# Nanobody edits against a bacterial SiaC family protein

The target was a bacterial protein containing a SiaC family regulatory phosphoprotein domain, and the sequence used may represent only one domain of it. The site was a helical surface where hydrophobic side chains lay among glutamates and aspartates.

Target sequence: MENIKIEATDRSPEIDFDFANNKFNLRGESYPEDVTAFYGPVVAKLEEHLGNQDGAAIAFNFELIYFNSSSAKILMGLFDLLDDTADDGNEVTITWAYEEEDDNMQELGEEFGEDLENAKFVLKEIAT

Starting nanobody: EVQLVESGGGVVQPGRSLRLSCAASGFIGLFTAMHWVRQAPGKGLEWIGNIKSGGKIRYNPSLKSLVTISRDDSTNTLYLQMNSLRAEDTAIYYCARSPISVPRGDVGGFDSWGKGTLVTVSS

Computed backbone of the complex, before any changes:
């Protein structure tokens, strides 16, 4: 599967999906005007790729500064997808990176990670 | 909103094969799975298997040798191939959709259902 690299905009995050190495990054701010148009194609390829993995080590990194409610639904779906991928016999690590002193973003990450049953969840404070 | 319509049911003799179809109209959604479920006369719902939006297929272990699930994305159609049919396979067969977070056999969490198609296996 061909890698996906999308540059960040004022309203949408950088996406860096390295399918060959199973390293996935979502960075920046997320409040796109059309959440389905932005996320739909990349999520579809991610779903196809993850469904074909067996016994793989998979790393997904979230480094978000802000996201709106429509993006939160996508993030919740991504957490569900990653947890299901781990249930299928993969070693999945989810990293939630938040800026030093951003207690709100830290708490949001903790909330998303609270219901994980199979994937590993790592909070990562980053220096500003 | 998704609408699901099953077809392909009917009366068949024991030992024959049958392929059921589930035509989906509307948006199936990200982070979902499509399921086949059956209900024999006087019995509860029995989960047959599913296909996730990403294409991975899972089966009820007790039915795995009897059925094959497939999907044609160009026509938004889900299929159930059943082989070597027996009288005990007589049932109404449904297709349904769920979020991927709903455990695969937990039919109470399925959010869209077809009306079903009747399969009768009789000599």
């Amino acid at each position: 599967m061909e890698n996906i690299k999308i540059e960040a905009t004022d309203r949408s995050p950088e996406i860096d999906f390295d399918f060959a190495n199973n390293k996935f990054n979502l960075r920046g701010e997320s409040y796109p005007e059309d959440v389905t148009a932005f996320y739909g194609p990349v999520v579809a390829k991610l779903e196809e790729h993850l469904g074909n993995q067996d016994g793989a080590a998979i790393a997904f990194n979230f480094e978000l500064i802000y996201f709106n409610s429509s993006s939160a639904k996508i993030l919740m779906g991504l957490f569900d997808l990653l947890d299901d991928t781990a249930d299928d016999g993969n070693e999945v690590t989810i990293t939630w990176a938040y800026e030093e002193e951003d207690d709100n973003m830290q708490e949001l990450g903790e909330e998303f990670g609270e219901d994980l049953e199979n994937a590993k969840f790592v909070l990562k404070e980053i220096a500003t | 909103e998704v609408q699901l319509v099953e077809s392909g049911g009917g009366v068949v003799q024991p030992g024959r094969s049958l392929r059921l179809s589930c035509a989906a109209s509307g948006f199936i959604g990200l982070f979902t799975a499509m399921h086949w479920v059956r209900q024999a006369p006087g019995k509860g719902l029995e989960w047959i298997g599913n296909i996730k939006s990403g294409g991975k297929i899972r089966y009820n272990p007790s039915l795995k040798s009897l059925v094959t699930i497939s999907r044609d994305d160009s026509t938004n159609t889900l299929y159930l191939q059943m082989n070597s049919l027996r009288a005990e396979d007589t049932a109404i067969y449904y297709c349904a959709r769920s979020p991927i977070s709903v455990p695969r056999g937990d039919v109470g969490g399925f959010d869209s259902w077809g009306k079903g198609t009747l399969v009768t296996v009789s000599s």

All structures and binding effects described here were computed, and none was measured. Residues are numbered sequentially along each chain, without an antibody numbering scheme.

The starting model used all three of the nanobody's binding loops. In CDR1, Leu30 and Phe31 lay against a hydrophobic patch around target Val43. In CDR2, Ser53 hydrogen-bonded to target Glu47, while Lys52, Lys56 and Arg58 formed salt bridges with target aspartates. In CDR3, Ile100 and Ser101 rested on target Asp80, and Arg104 paired with target Asp87. Each candidate carried one edit to the current lead, initially the starting nanobody, and was compared with it.

## 1. Glycine 54 to alanine

Changing glycine 54 to alanine in CDR2 made the modelled interaction much weaker. Glycine had only grazed target Glu47 and Glu48, yet with alanine the binder could not be placed reliably. The position may lack room for a methyl group, or need a backbone conformation that glycine adopts most easily.

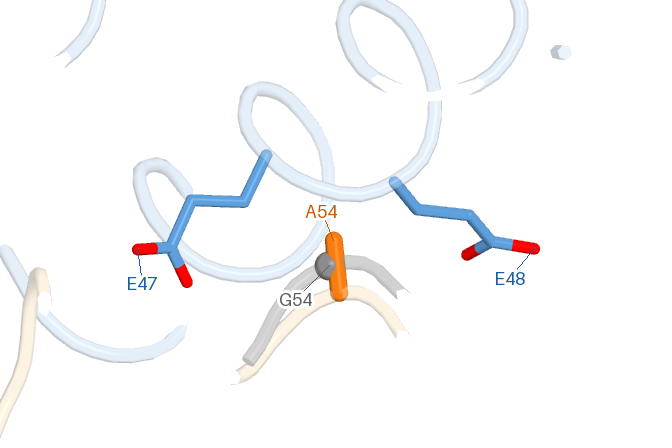
Glycine 54 to alanine, with the old residue in gray, the new side chain in orange and target Glu47 and Glu48 in blue. Each close-up shows one of several predicted models, with close polar atoms joined by dashes; the text follows the consensus of the predictions, so the two can differ.

## 2. Phenylalanine 31 to methionine

The edit of phenylalanine 31 to methionine in CDR1 had a strongly negative predicted effect. Phenylalanine had nestled among target Val43, Ile74, Gly77, Leu78 and Leu81, with its backbone hydrogen-bonded to target Glu47. Methionine gave no dependable binding geometry, suggesting that a flexible hydrophobic chain could not replace the broad, rigid ring.

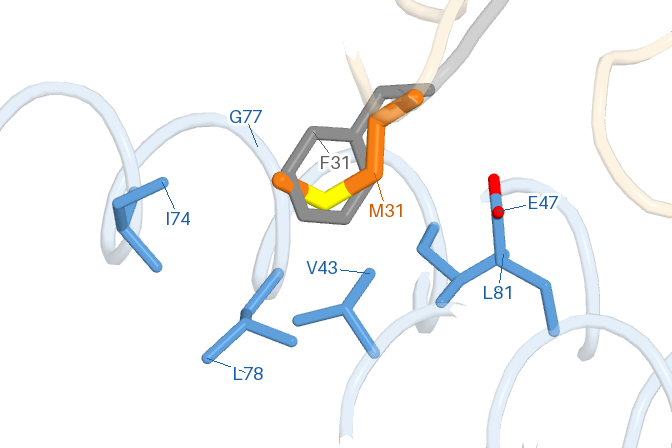
Phenylalanine 31 to methionine, with target Val43, Glu47, Ile74, Gly77, Leu78 and Leu81.

## 3. Lysine 52 to arginine

With lysine 52 changed to arginine in CDR2, the candidate came out ahead in the prediction and became the current lead. Lysine had formed salt bridges with target Asp84 and Asp88; arginine kept the former and also lay against target Leu81.

Elsewhere, binder Arg58 gained a salt bridge to target Asp84, binder Arg104 gained bridges to target Asp84 and Asp88, and binder Ser101 lost its packing against target Asp80. Arginine's longer reach and flat charged group probably suited this boundary between acidic and hydrophobic surface.

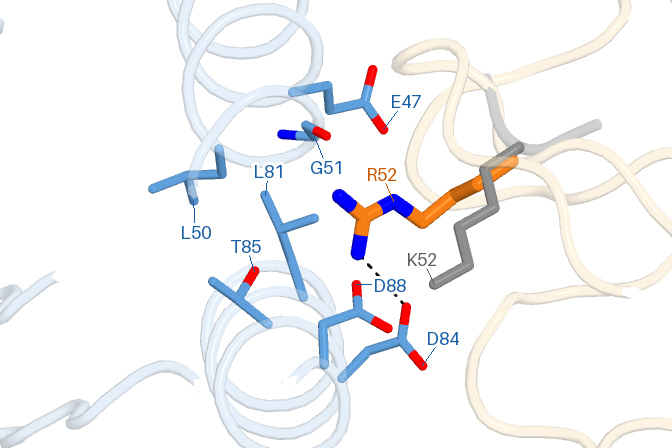
Lysine 52 to arginine, with target residues including Leu81, Asp84 and Asp88.

## 4. Leucine 30 to tyrosine

The modelled interaction got weaker when leucine 30 was changed to tyrosine in CDR1. Tyrosine retained leucine's contacts with target Gly40 and Val43 and extended to target Thr36. The contacts alone did not explain the decline, although a larger ring with a polar tip may have fitted less comfortably.

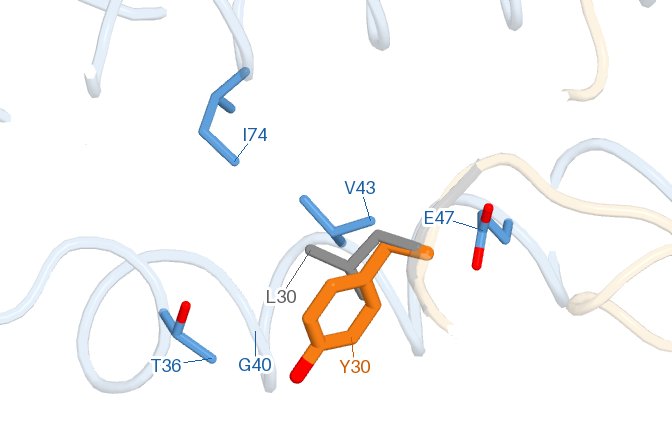
Leucine 30 to tyrosine, with target residues including Thr36, Gly40 and Val43.

## 5. Arginine 104 to lysine

In CDR3, changing arginine 104 to lysine had a negative predicted effect. Arginine had paired with target Asp84, Asp87 and Asp88, whereas lysine held no lasting contact. Positive charge alone was apparently insufficient, perhaps because arginine's branched guanidinium group spans neighboring carboxylates more readily than a single amino group.

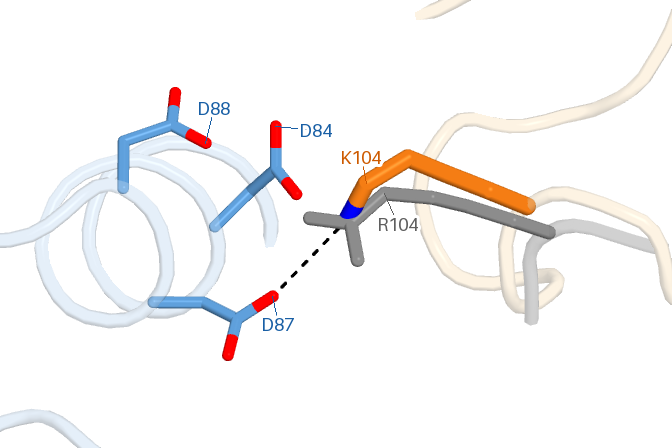
Arginine 104 to lysine, with target Asp84, Asp87 and Asp88.

## 6. Leucine 30 to asparagine

Changing leucine 30 to asparagine left the candidate far behind in the prediction. Leucine had covered target Gly40 and Val43, and no trustworthy arrangement of the complex emerged with asparagine. A polar amide was probably a poor partner for this nonpolar surface.

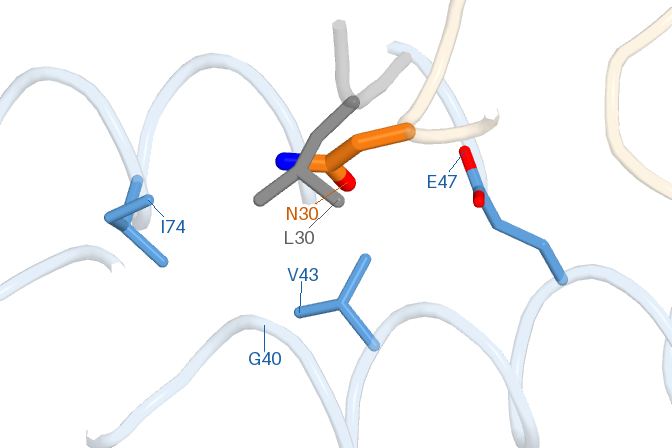
Leucine 30 to asparagine, with the variant overlaid on the earlier design's pose beside target Gly40, Val43, Glu47 and Ile74.

## 7. Arginine 58 to asparagine

The CDR2 edit of arginine 58 to asparagine weakened the modelled interaction. Salt bridges to target Asp84 and Asp88 disappeared, and the shorter, neutral side chain found no stable partner. Binder Lys56 picked up a bridge to target Asp88, which seemingly did not make up the loss.

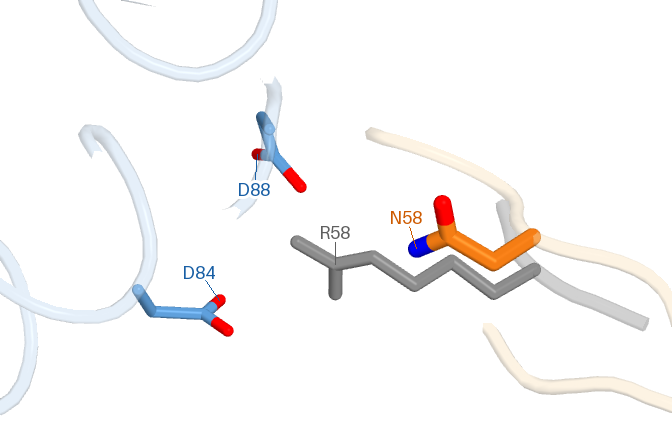
Arginine 58 to asparagine, with target Asp84 and Asp88.

## 8. Serine 101 to arginine

For serine 101 to arginine in CDR3, the predicted effect was positive. Serine had only brushed target Asp80, while arginine both lay against it and formed a salt bridge with it. The gain plausibly came from giving this acidic residue a partner of opposite charge. The current lead now carried Arg52 and Arg101.

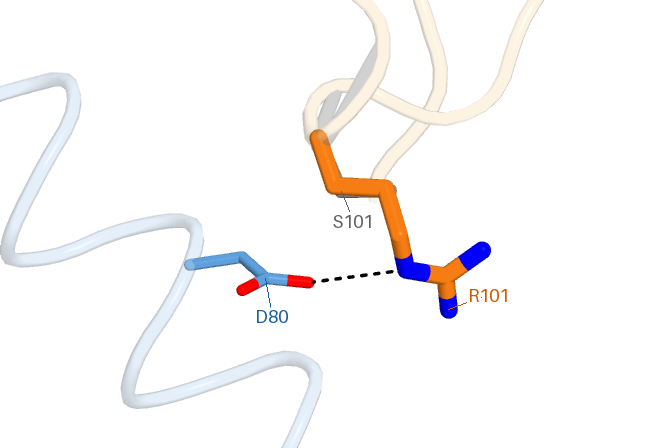
Serine 101 to arginine, with target Asp80.

## 9. Arginine 58 to asparagine

Arginine 58 to asparagine, repeated on the new current lead, came out behind in the prediction. The position again lost its salt bridges to target Asp84 and Asp88, while binder Arg52 and Lys56 both gained bridges to the latter. Even with Arg101 in the binder, these neighbors appeared unable to stand in for Arg58.

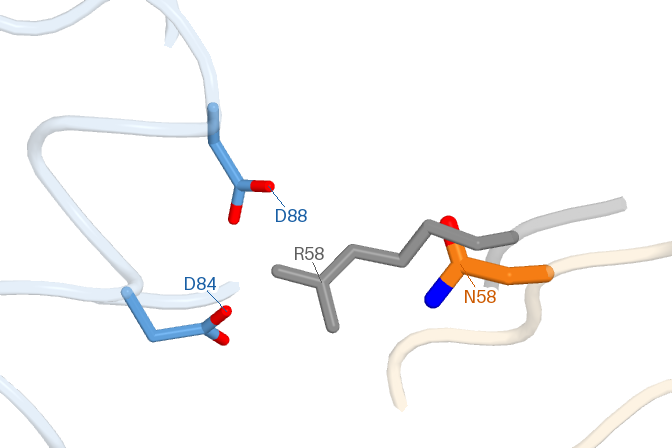
Arginine 58 to asparagine, shown beside target Asp84 and Asp88.

## 10. Phenylalanine 31 to valine

When phenylalanine 31 was changed to valine, the modelled interaction became far weaker. The ring had spanned the patch between target Val43 and Leu81, and with valine the binder's placement was uncertain. Together with the methionine result, this suggested that the patch required size and shape as well as hydrophobicity.

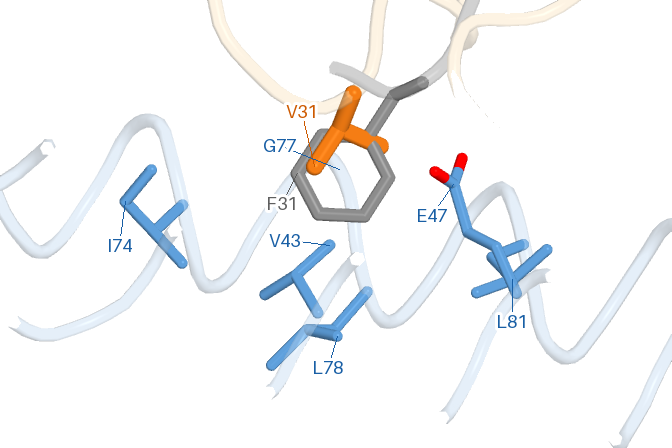
Phenylalanine 31 to valine, with target Val43, Glu47, Ile74, Gly77, Leu78 and Leu81.

## 11. Valine 107 to isoleucine

Changing valine 107 to isoleucine in CDR3 left the prediction essentially unchanged. Neither side chain touched the target consistently, so the extra carbon presumably had little to act on. The edit was not carried forward.

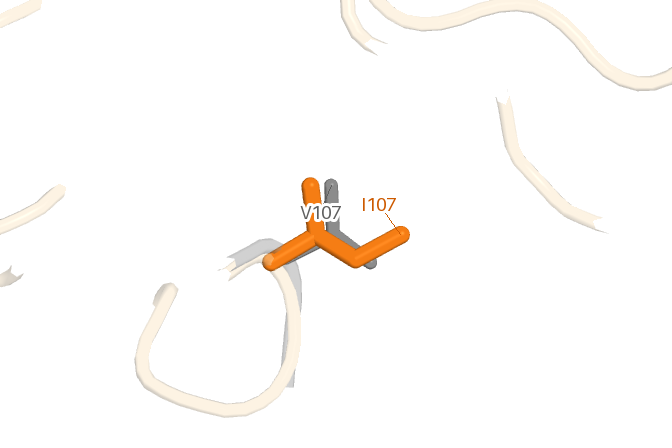
Valine 107 to isoleucine, with no target residue near enough to be drawn.

## 12. Arginine 58 to glycine

The predicted effect of arginine 58 to glycine was negative. Glycine offered nothing in place of the salt bridges to target Asp84 and Asp88, although binder Arg52 gained a bridge to the latter. Since asparagine had also fallen behind, loss of the long, charged side chain was the likeliest shared cause.

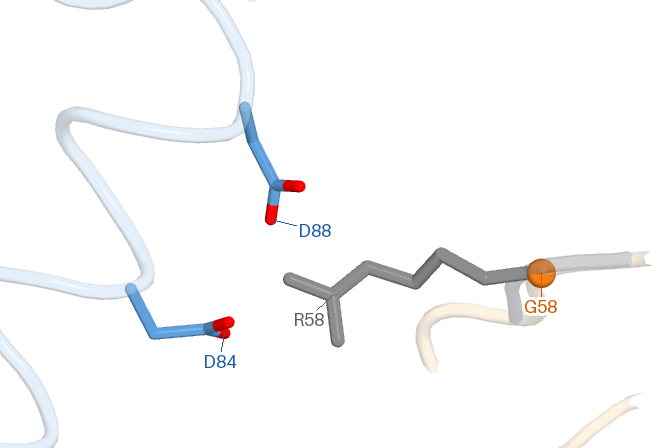
Arginine 58 to glycine, with target Asp84 and Asp88.

## 13. Isoleucine 100 to tyrosine

After the edit of isoleucine 100 to tyrosine in CDR3, the candidate came out far behind in the prediction. Tyrosine preserved the packing against target Asp80 and Leu81 and added a hydrogen bond to target Glu47. Binder Arg52 and Lys56 also gained bridges to target Asp88, but binder Leu30 lost its packing against target Val43. The bulky ring may have shifted the binder, trading hydrophobic fit for less valuable polar contacts.

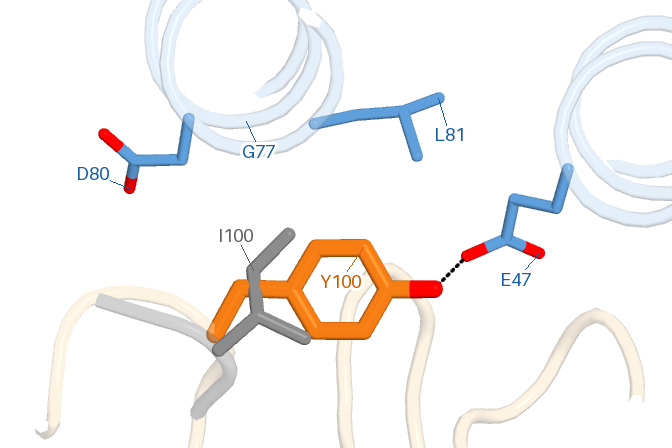
Isoleucine 100 to tyrosine, with target Glu47, Gly77, Asp80 and Leu81.

## 14. Serine 53 to phenylalanine

Serine 53 to phenylalanine in CDR2 greatly weakened the modelled interaction. In the current lead, serine had made only glancing contact with target Glu47; phenylalanine instead leaned on target Ala44. Binder Gly54 gained a backbone hydrogen bond to target Glu47, but binder Arg101 lost its salt bridge to target Asp80. Accommodating the ring seemed to disturb another loop's fit.

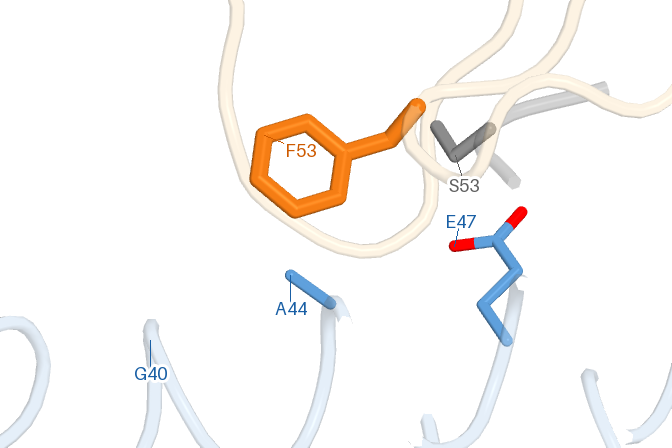
Serine 53 to phenylalanine, with target Gly40, Ala44 and Glu47.

## 15. Glycine 54 to methionine

For glycine 54 to methionine, the predicted effect was strongly negative. Glycine had sat at the edge of target Glu47 and Glu48, and methionine yielded no reliable model of the complex. A small and a large side chain had now fared similarly, supporting a need for glycine's compactness or backbone freedom.

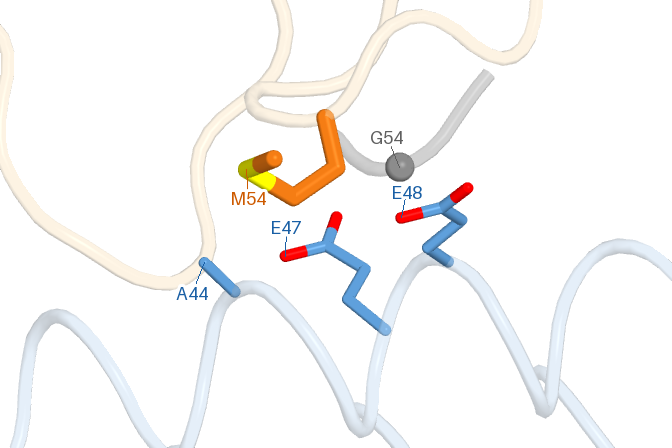
Glycine 54 to methionine, with target Ala44, Glu47 and Glu48.

## 16. Arginine 52 to histidine

Changing arginine 52 to histidine put the candidate behind in the prediction. Arginine's packing against target Leu81 and salt bridge to target Asp84 gave way to a faint contact with that aspartate, while binder Lys56 gained a bridge to target Asp88. Histidine, shorter and mostly uncharged at neutral pH, probably lacked both reach and charge.

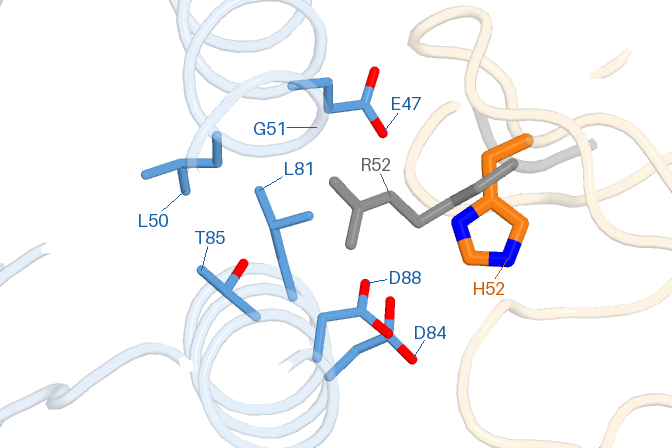
Arginine 52 to histidine, with target residues including Leu81, Asp84 and Asp88.

## 17. Serine 53 to tyrosine

With serine 53 changed to tyrosine, the modelled interaction got much weaker. Where serine had skimmed target Glu47, tyrosine pressed against target Val43 and Ala44. Binder Gly54 gained a backbone hydrogen bond to target Glu47, but binder Phe31 lost its own, and binder Leu30 came away from target Val43. The ring appeared to compete with CDR1 for the same surface.

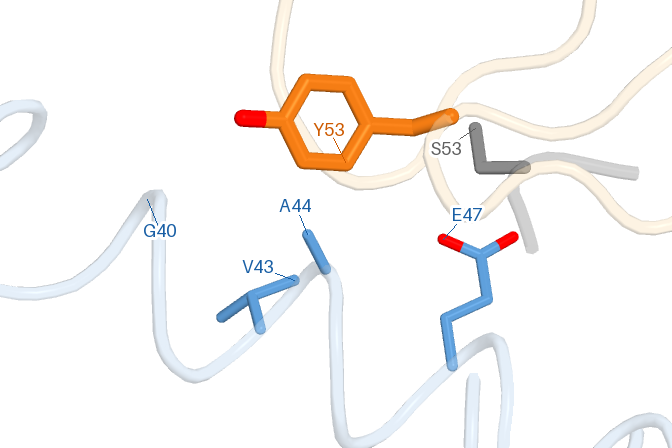
Serine 53 to tyrosine, with target Gly40, Val43, Ala44 and Glu47.

## 18. Serine 53 to asparagine

The edit of serine 53 to asparagine made the modelled interaction stronger, and the candidate became the current lead. Asparagine settled against target Glu47, which serine had scarcely reached. A modestly larger polar side chain probably filled the gap without the rearrangements seen with aromatic rings.

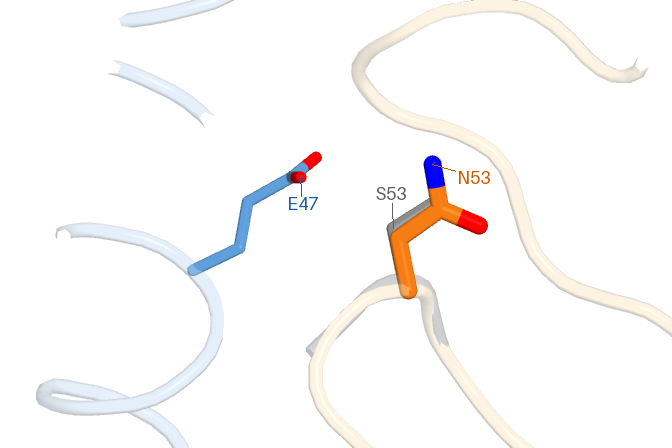
Serine 53 to asparagine, with target Glu47.

## The final design and the target's preferences

The best design overall combined lysine 52 to arginine, serine 53 to asparagine and serine 101 to arginine. It came out far ahead of the starting nanobody in the prediction, and its interface was modelled with confidence.

Final nanobody: EVQLVESGGGVVQPGRSLRLSCAASGFIGLFTAMHWVRQAPGKGLEWIGNIRNGGKIRYNPSLKSLVTISRDDSTNTLYLQMNSLRAEDTAIYYCARSPIRVPRGDVGGFDSWGKGTLVTVSS

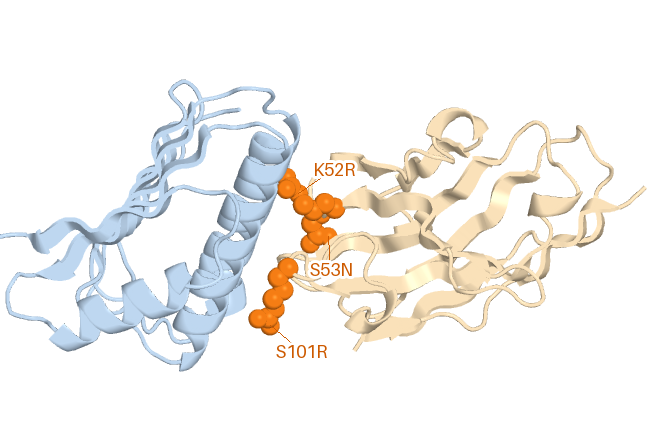
The whole final complex, with the target in pale blue, the binder in pale orange and the side chains that differ from the start as orange spheres.

The predictions favored a closely fitted hydrophobic anchor. Binder Phe31 supplied an aromatic ring to the patch formed by target Val43, Ile74, Gly77, Leu78 and Leu81. Aliphatic side chains supported it, with binder Leu30 on target Gly40 and Val43, and binder Ile100 on target Asp80 and Leu81.

Along the acidic stretch, the predictions favored arginine at binder positions 52, 58, 101 and 104. In the final model, these together formed salt bridges with target Asp80, Asp84, Asp87 and Asp88, while binder Arg52 and Arg101 also lay against target Leu81 and Met76, respectively. Near target Glu47, the preferred binder residues were a compact, polar asparagine at 53 and glycine at 54.

Among the edits examined, the predictions argued against aromatic rings at binder positions 30, 53 and 100, a polar amide at 30, nonaromatic replacements at 31, added side chains at 54, and exchanging the interface arginines for neutral residues or even lysine. Extra contacts were favored only where the hydrophobic anchor stayed seated, and did not by themselves ensure a predicted gain.